An antibody Fv against a Planctomycetia transcriptional repressor

The binder covered a mostly helical surface on a transcriptional repressor from Planctomycetia, along with a loop running between the helices and the edge of a strand. No binding was measured, and all the structures and outcomes here came from computational prediction.

Target: MPEVSISDAEWQVMNVVWDDEPITSQEIIGQLEDRCAWAPATVRTMLHRLVKKQVLAYEADGNRYVYRARAKRKDCIKQASSSFLERVFAGARGQLLAHFISGSKLTSAEITQLRQLLDQQEKKR

Starting Fv: VH: QVQLKESGPGILQPSQTLSLTCSFSGFSLSNSVSLESWIRQPSGKGLEWLAHIIDEGITIYNPSLKSRLKISKDTSNNQVFLKITSVDTADTATYYCVQGEFKYWGQGTSVTVSS VL: DIVLTQSPGSLAVSLGQRATISCRASESLTDDGITALHWYQQKPGQPPKLLIYRASNRASGIPDRFSGSGSRTDFTLTINPVEADDVATYYCQQGFDLPITFGAGTKLEIK

Structure prediction before any mutation:
């Protein structure tokens, strides 16, 4: 799948789709009206943009369209995280990790989980 | 809490480019997903929607004016802009900056295109 | 484009009486319970002010003498009782389809 830039507003749409797919345009509009106060015309414009970008697909189900994501949430998160790392931290993964760790009050469970992840990374080297 | 203030040239001549600025207070364009719009109203007439901008990347234009319109946003300075190229007398109107489809309105700025 | 036809173009109503303003859409503005029709009040020299959103919901701070009703293509704004402060032009607006459009307005005057 080619690299595709997803805007913050388009992320709002994709999170609704990933959470509840297969999902109708009307269900998407209802949820986004609650979350973002967007009118139906605005939401439909965003759906068409995401279909054109090949991030969404739809099919007819009677008199309505049903949407599914073509891009997996994990892949989009990975791409966005890599882009953020390059733009903001100049690719310095250590600085990104230090920023989030130093800005957080971690529980003992979270510290244990982080240690396990670091141990897994060390084994892969 | 949200306040919007439009500014513009007041008067221009035909064929010039109209540049409008909307400055926000009580709301930060950098802190959330937001939708801003421009709407105009000729004196004694109805309302015409011109454009939406959502975040930095999504622009939506009225098709009747699309070739002449450019909406943009500078989140660091908390401002939204509209440009209209090749103006004529039909572009004479009060121009409103609007937030949240169409919950918050500025007071408007009057623009006259004189012959 | 979705055309919104307001009627009447103007009306004069006595204080304390009911004013009724109609907005008819050229296409349905309602899809499975979601209605994208809104009402605005505009007094001379002021920007429009949101009164009613999604056909029937009063915006914050709007007195309950303003009410909206209707669905699909036929919508009504009712002001009951009319007060002197209600002298204004009233617009309906649809957000169902692009381009976003407004009605031509209804001017309310006191007899």
């Amino acid at each position: 799948m080619p690299e595709v830039s997803i805007s913050d507003a388009e992320w709002q749409v994709m999170n609704v789709v990933w959470d509840d797919e297969p999902i109708t345009s009307q269900e998407i509009i209802g949820q986004l009206e609650d979350r973002c106060a967007w009118a139906p015309a605005t939401v439909r414009t965003m759906l068409h943009r995401l279909v054109k970008k090949q991030v969404l697909a739809y099919e007819a189900d009677g008199n309505r369209y049903v949407y599914r994501a073509r891009a997996k949430r994990k892949d989009c998160i990975k791409q966005a995280s890599s882009s953020f790392l390059e733009r903001v931290f100049a690719g310095a993964r250590g600085q990104l990790l230090a920023h989030f760790i130093s800005g957080s009050k971690l529980t003992s469970a979270e510290i244990t989980q982080l240690r396990q992840l670091l141990d897994q990374q060390e084994k892969k080297r | 809490q949200v306040q919007l203030k439009e500014s513009g040239p007041g008067i221009l001549q035909p064929s010039q480019t109209l540049s409008l600025t909307c400055s926000f207070s009580g709301f930060s364009l950098s802190n959330s997903v937001s939708l801003e719009s421009w709407i105009r109203q000729p004196s004694g007439k109805g309302l015409e929607w011109l454009a939406h901008i959502i975040d930095e990347g999504i622009t939506i234009y009225n098709p009747s004016l699309k070739s002449r319109l450019k909406i943009s946003k500078d989140t660091s300075n908390n401002q939204v802009f509209l440009k209209i190229t090749s103006v004529d007398t039909a572009d004479t109107a009060t121009y409103y900056c609007v937030q949240g489809e169409f919950k918050y309105w500025g007071q408007g700025t009057s623009v006259t295109v004189s012959s | 484009d979705i055309v919104l036809t307001q009627s009447p173009g103007s009306l004069a109503v006595s204080l304390g009486q009911r004013a009724t303003i109609s907005c008819r859409a050229s296409e349905s503005l309602t899809d499975d319970g979601i209605t994208a029709l809104h009402w605005y009040q505009q007094k001379p020299g002021q920007p429009p002010k949101l009164l009613i959103y999604r056909a029937s919901n009063r915006a914050s701070g709007i007195p309950d003498r303003f009410s909206g009703s209707g669905s699909r293509t036929d919508f009504t704004l009712t002001i009951n009782p009319v007060e002197a402060d209600d002298v204004a032009t009233y617009y309906c607006q649809q957000g169902f389809d692009l381009p976003i459009t407004f009605g031509a307005g209804t001017k309310l005057e006191i007899k």

Binder residues are marked HC (heavy chain) or LC (light chain), and unmarked residues are the target's. Numbering is sequential along each chain. A script chose the swaps, making each mutant from the running best.

The first mutant had serine in place of HC Gly57, which grazed Arg49 from CDR-H2, and aspartate in place of HC Glu101, which hydrogen-bonded from CDR-H3 to Thr42 and the Ala39 backbone. Judged against the running best, its predicted hold on the target was far looser. No reliable pose emerged. The shorter aspartate may have fallen short of those partners, though the serine could also have contributed.

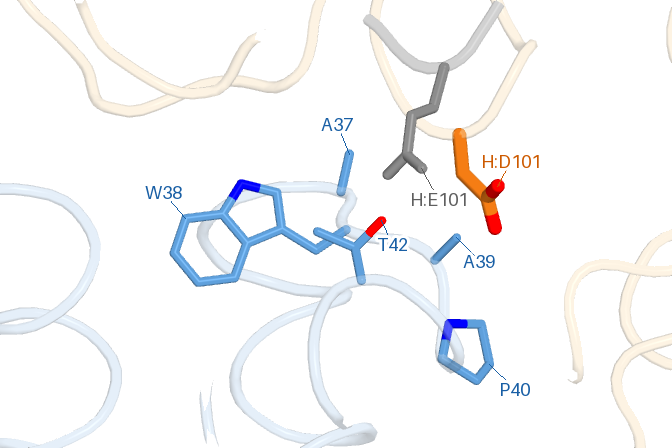
Aspartate in place of HC Glu101 near Ala39 and Thr42, with the old side chain gray, the new one orange and target residues blue. Each close-up shows one of several predicted models, with close polar atoms joined by dashes; the description keeps to bonds found in a majority of the models.

Next came aspartate in place of HC Gly57, beside Arg49, and tryptophan in place of LC Phe96, which lay against Pro40 in CDR-L3 and bonded through its backbone to Arg44. For this mutant, the computed affinity held about steady. The tryptophan kept those contacts and made a backbone bond to Ala41, while the aspartate only brushed Ser7 and Arg49. LC Asp31 gained a salt bridge to Arg64 as LC Asp32 left Gln26, so gains and losses may have cancelled.

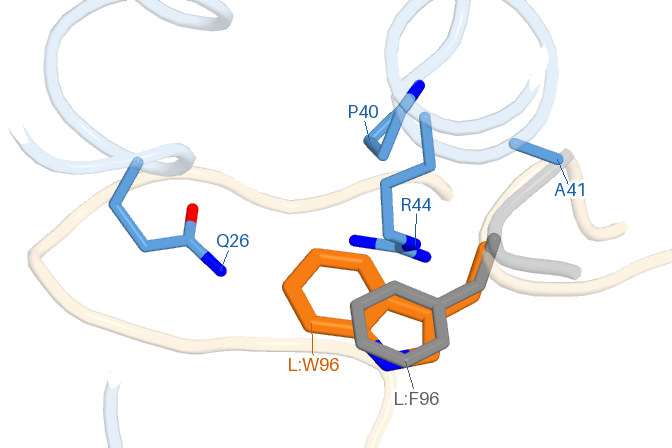
Tryptophan in place of LC Phe96, with Pro40, Ala41 and Arg44.

Glycine in place of HC Asp55, which bonded to the Ala9 backbone near the like-charged Asp8, was paired with phenylalanine in place of LC Leu98, which rested on Ala41. The mutant showed reduced binding in the prediction. Its pose was too uncertain to read, but either the missing hydrogen bond or the bulky ring could have been responsible.

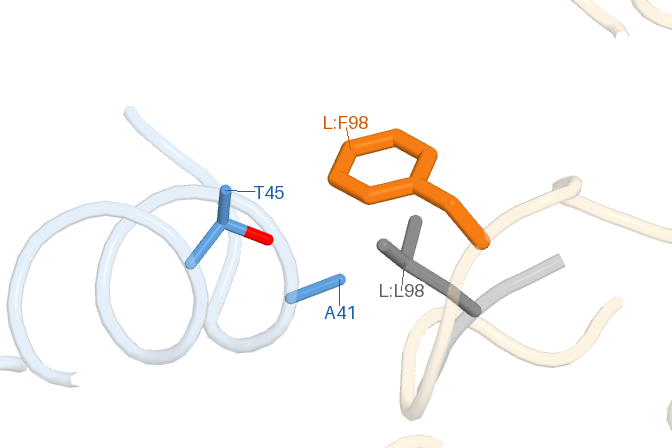
Phenylalanine in place of LC Leu98, with Ala41 and Thr45.

Glutamate in place of HC Gly57, at the edge of Arg49, was then combined with tryptophan in place of LC Phe96, over Pro40. This binder was predicted to stick to the target better than the running best, and both swaps were kept. The glutamate packed on Ser7 despite the nearby charge of Glu10, HC Ile54 reached Trp38 and Met46, and LC Asp31 again paired with Arg64. Only one methylene separated this mutant from the earlier aspartate version, suggesting that the extra reach mattered.

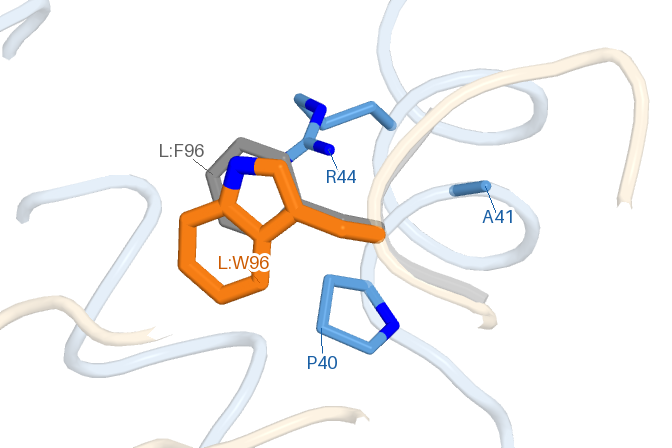
Tryptophan in place of LC Phe96, beside Pro40, Ala41 and Arg44.

In CDR-L3, valine went in place of LC Gly95, whose backbone bonded to that of Ala41, and methionine in place of LC Leu98, which also touched Ala41. The binder was predicted to engage the target more tightly than the running best did, and both swaps were carried forward. The valine kept the backbone bond and covered Ala39, while the methionine stayed on Ala41. HC Glu101 gained packing on Trp38 and LC Trp96 on Arg44, although HC Ile54 left Trp38 and Met46. Better cover of the small nonpolar residues was a plausible cause, but neither swap was tested alone.

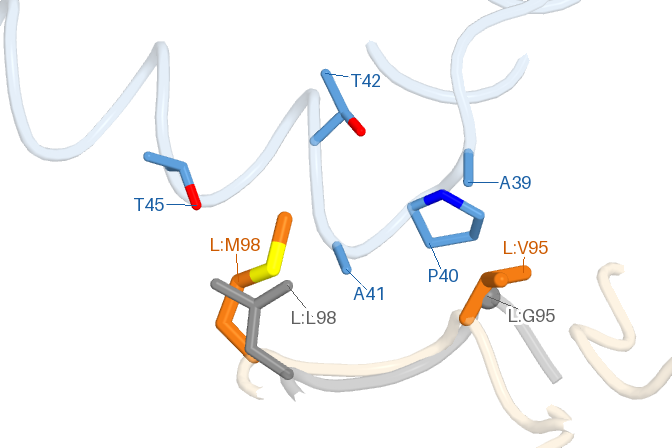
Valine in place of LC Gly95 and methionine in place of LC Leu98, with Ala39, Pro40 and Ala41.

The following mutant had asparagine in place of HC Asp55, serine in place of HC Ile60 and threonine in place of LC Asp32. The old residues had respectively bonded to the Ala9 backbone, packed on Thr45, and touched Gln26 while pairing with Arg64. Against the running best, its modelled hold was looser. The asparagine and serine barely met the target, and the threonine traded the salt bridge for a hydrogen bond. Several small losses probably added up.

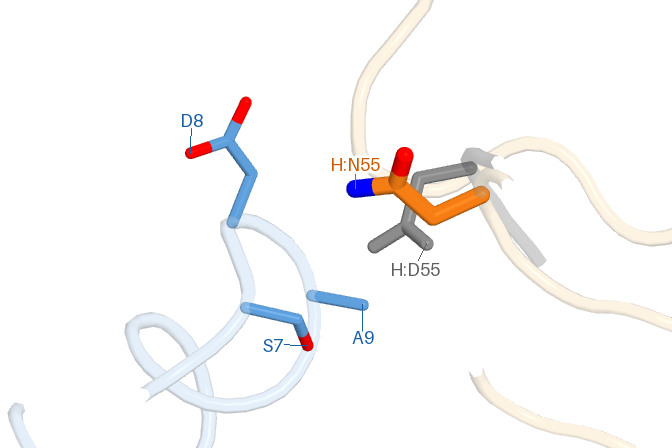
Asparagine in place of HC Asp55, with Ser7, Asp8 and Ala9.

Aspartate in place of HC Glu101, the partner of Trp38, Ala39 and Thr42, came with glutamate in place of LC Asp32, which contacted Gln26 and Arg64. For this pair, the predicted affinity declined sharply. LC Glu32 preserved its predecessor's contacts, whereas HC Asp101 lost its hydrogen bonds and touched only Ala39. As in the first mutant, the shortened HC side chain was the likelier cause.

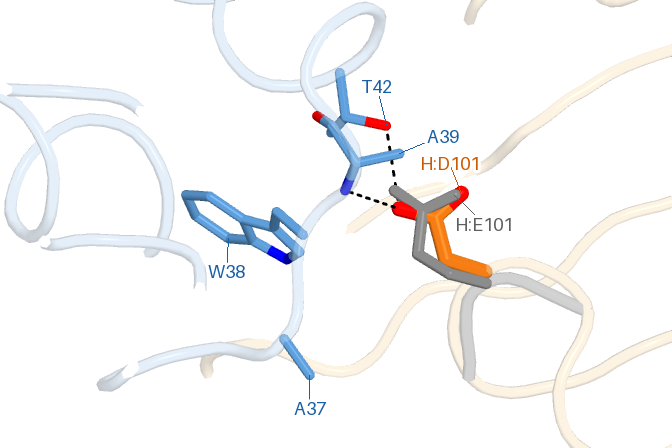
Aspartate in place of HC Glu101, with Trp38, Ala39 and Thr42.

Methionine in place of HC Asp55, bonded to the Ala9 backbone, accompanied valine in place of LC Asp32, paired with Arg64. The mutant showed reduced computed binding. The new residues merely skimmed Asp8 and Arg64 respectively, and HC Ile58 gained Ser7 but lost Met46. Neither nonpolar side chain could replace the polar link it removed, and neither appeared to offer packing in return.

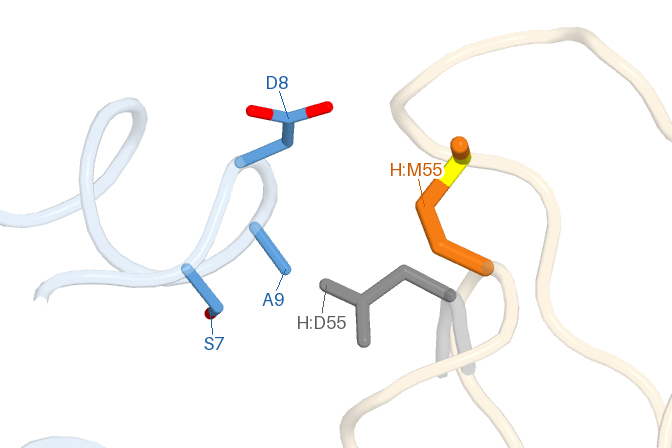
Methionine in place of HC Asp55, near Ser7, Asp8 and Ala9.

Another mutant carried glutamate in place of LC Asp31, which bonded to Gln26 and paired with Arg64, and proline in place of LC Asp97, which by then only grazed Ala41. It was predicted to stick far worse than the running best. Without a dependable pose, contacts could not explain this. Proline may have distorted CDR-L3, whose backbone helped hold the target.

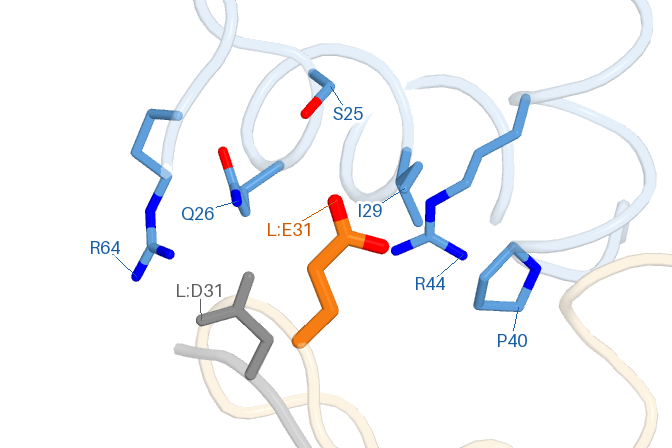
Glutamate in place of LC Asp31, laid onto the earlier design's pose near Gln26 and Arg64.

Glycine in place of HC Val33, which sat on Gln12 and Trp38, was tried with aspartate in place of HC Glu57, on Ser7, and leucine in place of LC Met98, on Ala41. The binder was expected to engage the target much less tightly than the running best did. The glycine made a backbone bond to Trp38 but lost the packing, the aspartate hardly reached Ser7, and the leucine stayed on Ala41. LC Trp96 also lost its backbone bond to Ala41. Uncovering Trp38 probably hurt, as may undoing earlier swaps.

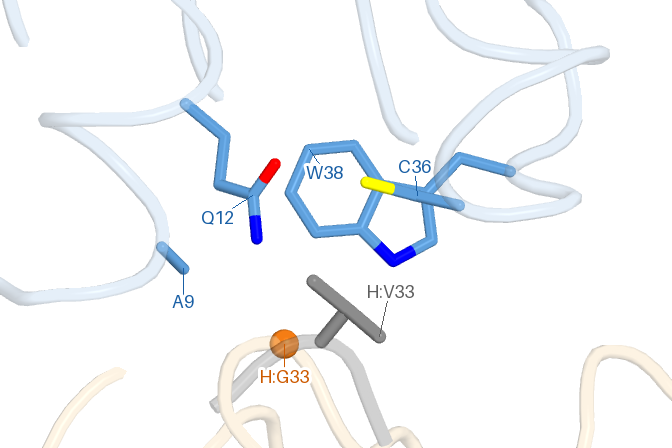
Glycine in place of HC Val33, with Gln12 and Trp38.

Isoleucine then went in place of HC Leu35, which packed on Thr42, and threonine in place of HC Ile60, which packed on Thr45. Judged against the running best, the predicted hold was neither firmer nor looser. The isoleucine still met Thr42, while the threonine barely reached Thr45 and HC Glu57 slipped off Ser7. Those last contacts seemed to have some slack.

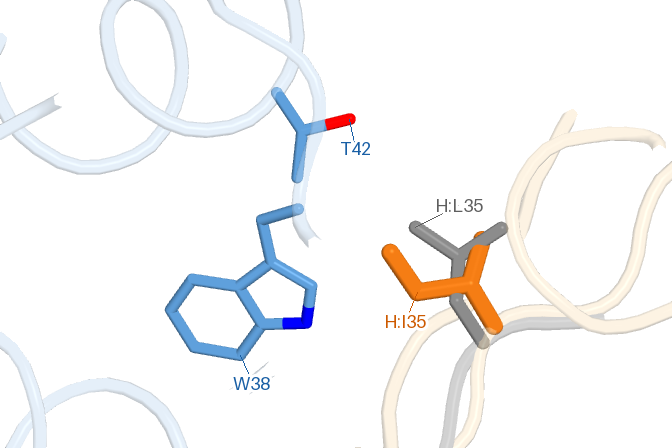
Isoleucine in place of HC Leu35, with Trp38 and Thr42.

Leucine in place of LC Ile34, which lay on Ile29, was joined by asparagine in place of LC Arg54, which formed a salt bridge from CDR-L2 to Glu33. The computed affinity fell steeply. The model found no trustworthy pose. Losing the positive charge opposite Glu33 was a likely factor, though the leucine's different branching might also have fitted poorly.

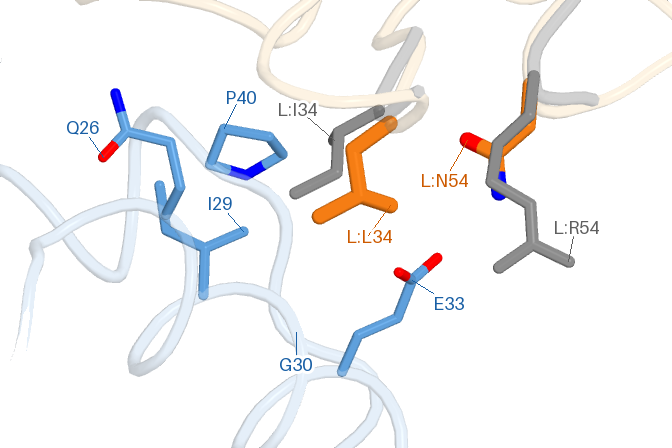
Leucine in place of LC Ile34 and asparagine in place of LC Arg54, laid onto the earlier design's pose near Ile29 and Glu33.

Leucine in place of HC Val33, on Gln12 and Trp38, came with tyrosine in place of LC Asp31 and phenylalanine in place of LC Asp32, which both contacted Gln26 and Arg64. This mutant showed essentially unchanged predicted binding. The salt bridges to Arg64 vanished, but the leucine added Ala9 and a backbone bond to Trp38, and HC Leu35 and HC Ile54 closed on Trp38 too. Extra packing there may have offset the lost charge pairs.

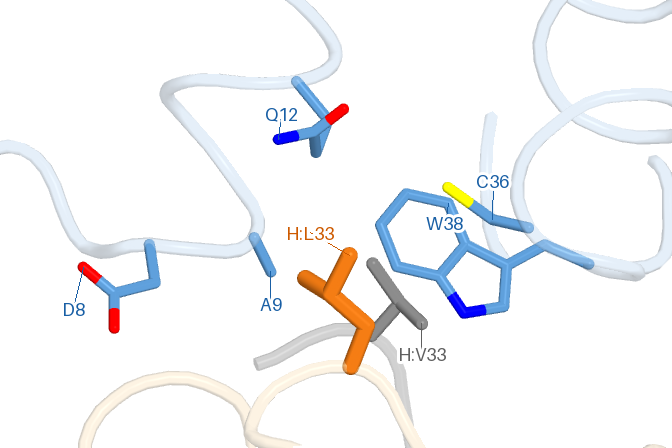
Leucine in place of HC Val33, with Ala9, Gln12 and Trp38.

Tyrosine in place of LC Arg54, the partner of Glu33, was combined with tryptophan in place of LC Met98, on Ala41. The binder was modelled as sticking worse than the running best. The tyrosine bonded to the backbone of Trp38 and Ala39, and the tryptophan to Thr45 and the Ala41 backbone. These bonds apparently did not repay the lost salt bridge, or the loss of HC contacts with Ser7 and Glu10.

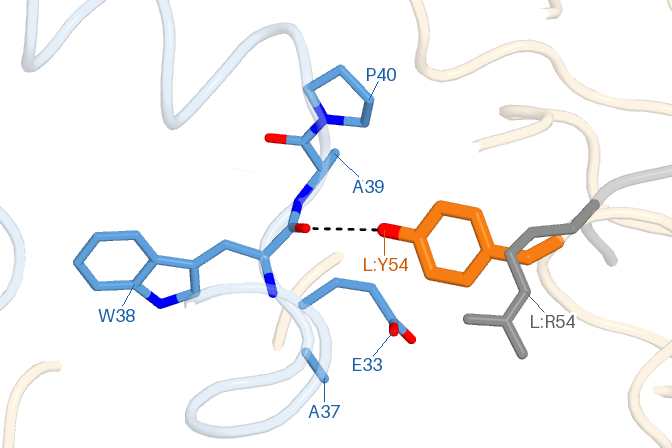
Tyrosine in place of LC Arg54, with Glu33, Trp38 and Ala39.

Valine in place of LC Leu29 and isoleucine in place of LC Thr35, neither in steady contact with the target, accompanied lysine in place of LC Arg54, opposite Glu33. The binder was predicted to engage more tightly than the running best did, and all three swaps were kept. The lysine preserved the salt bridge, while the other two stayed off the target. LC Ile34 gained Pro40 and HC Ile54 regained Trp38, though LC Asp31 stopped packing on Gln26. CDR-L1 may have settled differently, but no single swap could be credited.

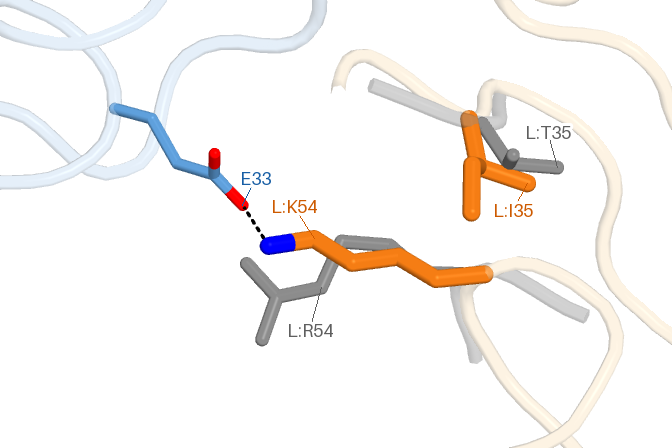
Lysine in place of LC Arg54 and isoleucine in place of LC Thr35, with Glu33.

Phenylalanine in place of HC Leu35, on Thr42, was paired with leucine in place of HC Ile58, which spanned Ser7, Glu10, Met46 and Arg49. Relative to the running best, the predicted hold was looser. The ring added Trp38, but the leucine kept only Met46 and Arg49, and neighbouring HC residues let go of Ser7 and Asp8. The heavy chain seemed to have eased away from that edge.

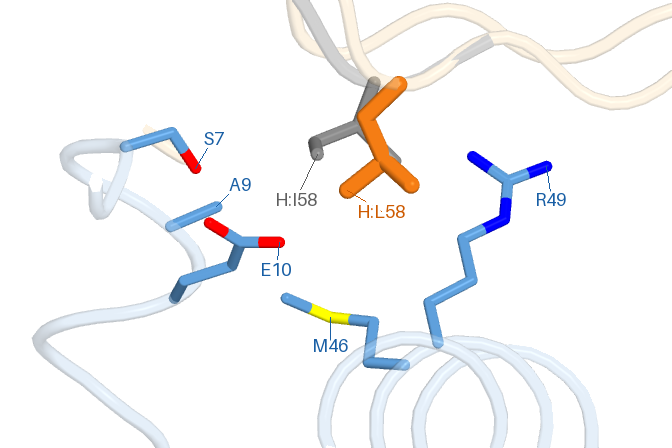
Leucine in place of HC Ile58, with Ser7, Glu10, Met46 and Arg49.

The best design overall differed from the start by HC Glu57 and LC Val29, Ile35, Lys54, Val95, Trp96 and Met98. Its predicted binding was far better than the start's, and its interface was modelled with confidence.

Final Fv: VH: QVQLKESGPGILQPSQTLSLTCSFSGFSLSNSVSLESWIRQPSGKGLEWLAHIIDEEITIYNPSLKSRLKISKDTSNNQVFLKITSVDTADTATYYCVQGEFKYWGQGTSVTVSS VL: DIVLTQSPGSLAVSLGQRATISCRASESVTDDGIIALHWYQQKPGQPPKLLIYKASNRASGIPDRFSGSGSRTDFTLTINPVEADDVATYYCQQVWDMPITFGAGTKLEIK

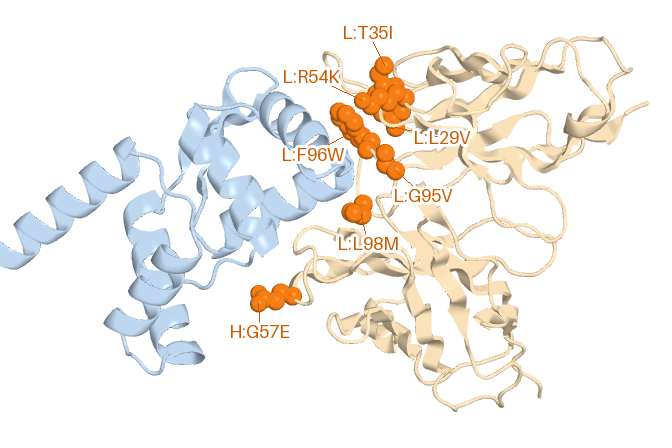
The final complex, with the target pale blue, the binder pale orange and side chains that differ from the start as orange spheres.

The predictions favored a close fit around the target's stretch from Trp38 to Thr42. That meant glutamate at HC 101, long enough to bond to Ala39 and Thr42, valine or leucine at HC 33 against Trp38, and LC Val95, Trp96 and Met98 over Ala39, Pro40 and Ala41. Around this core they favored a positive charge at LC 54 for Glu33, aspartate at HC 55 for the Ala9 backbone, glutamate at HC 57 and isoleucine at HC 58. The aspartates facing Arg64 appeared replaceable when packing improved elsewhere.

The swaps to avoid, with the caution that each was tested alongside others, were shortening HC Glu101, stripping the side chain from HC 33, replacing HC Asp55, neutralizing LC 54, and putting proline at LC 97 or an aromatic ring at LC 98.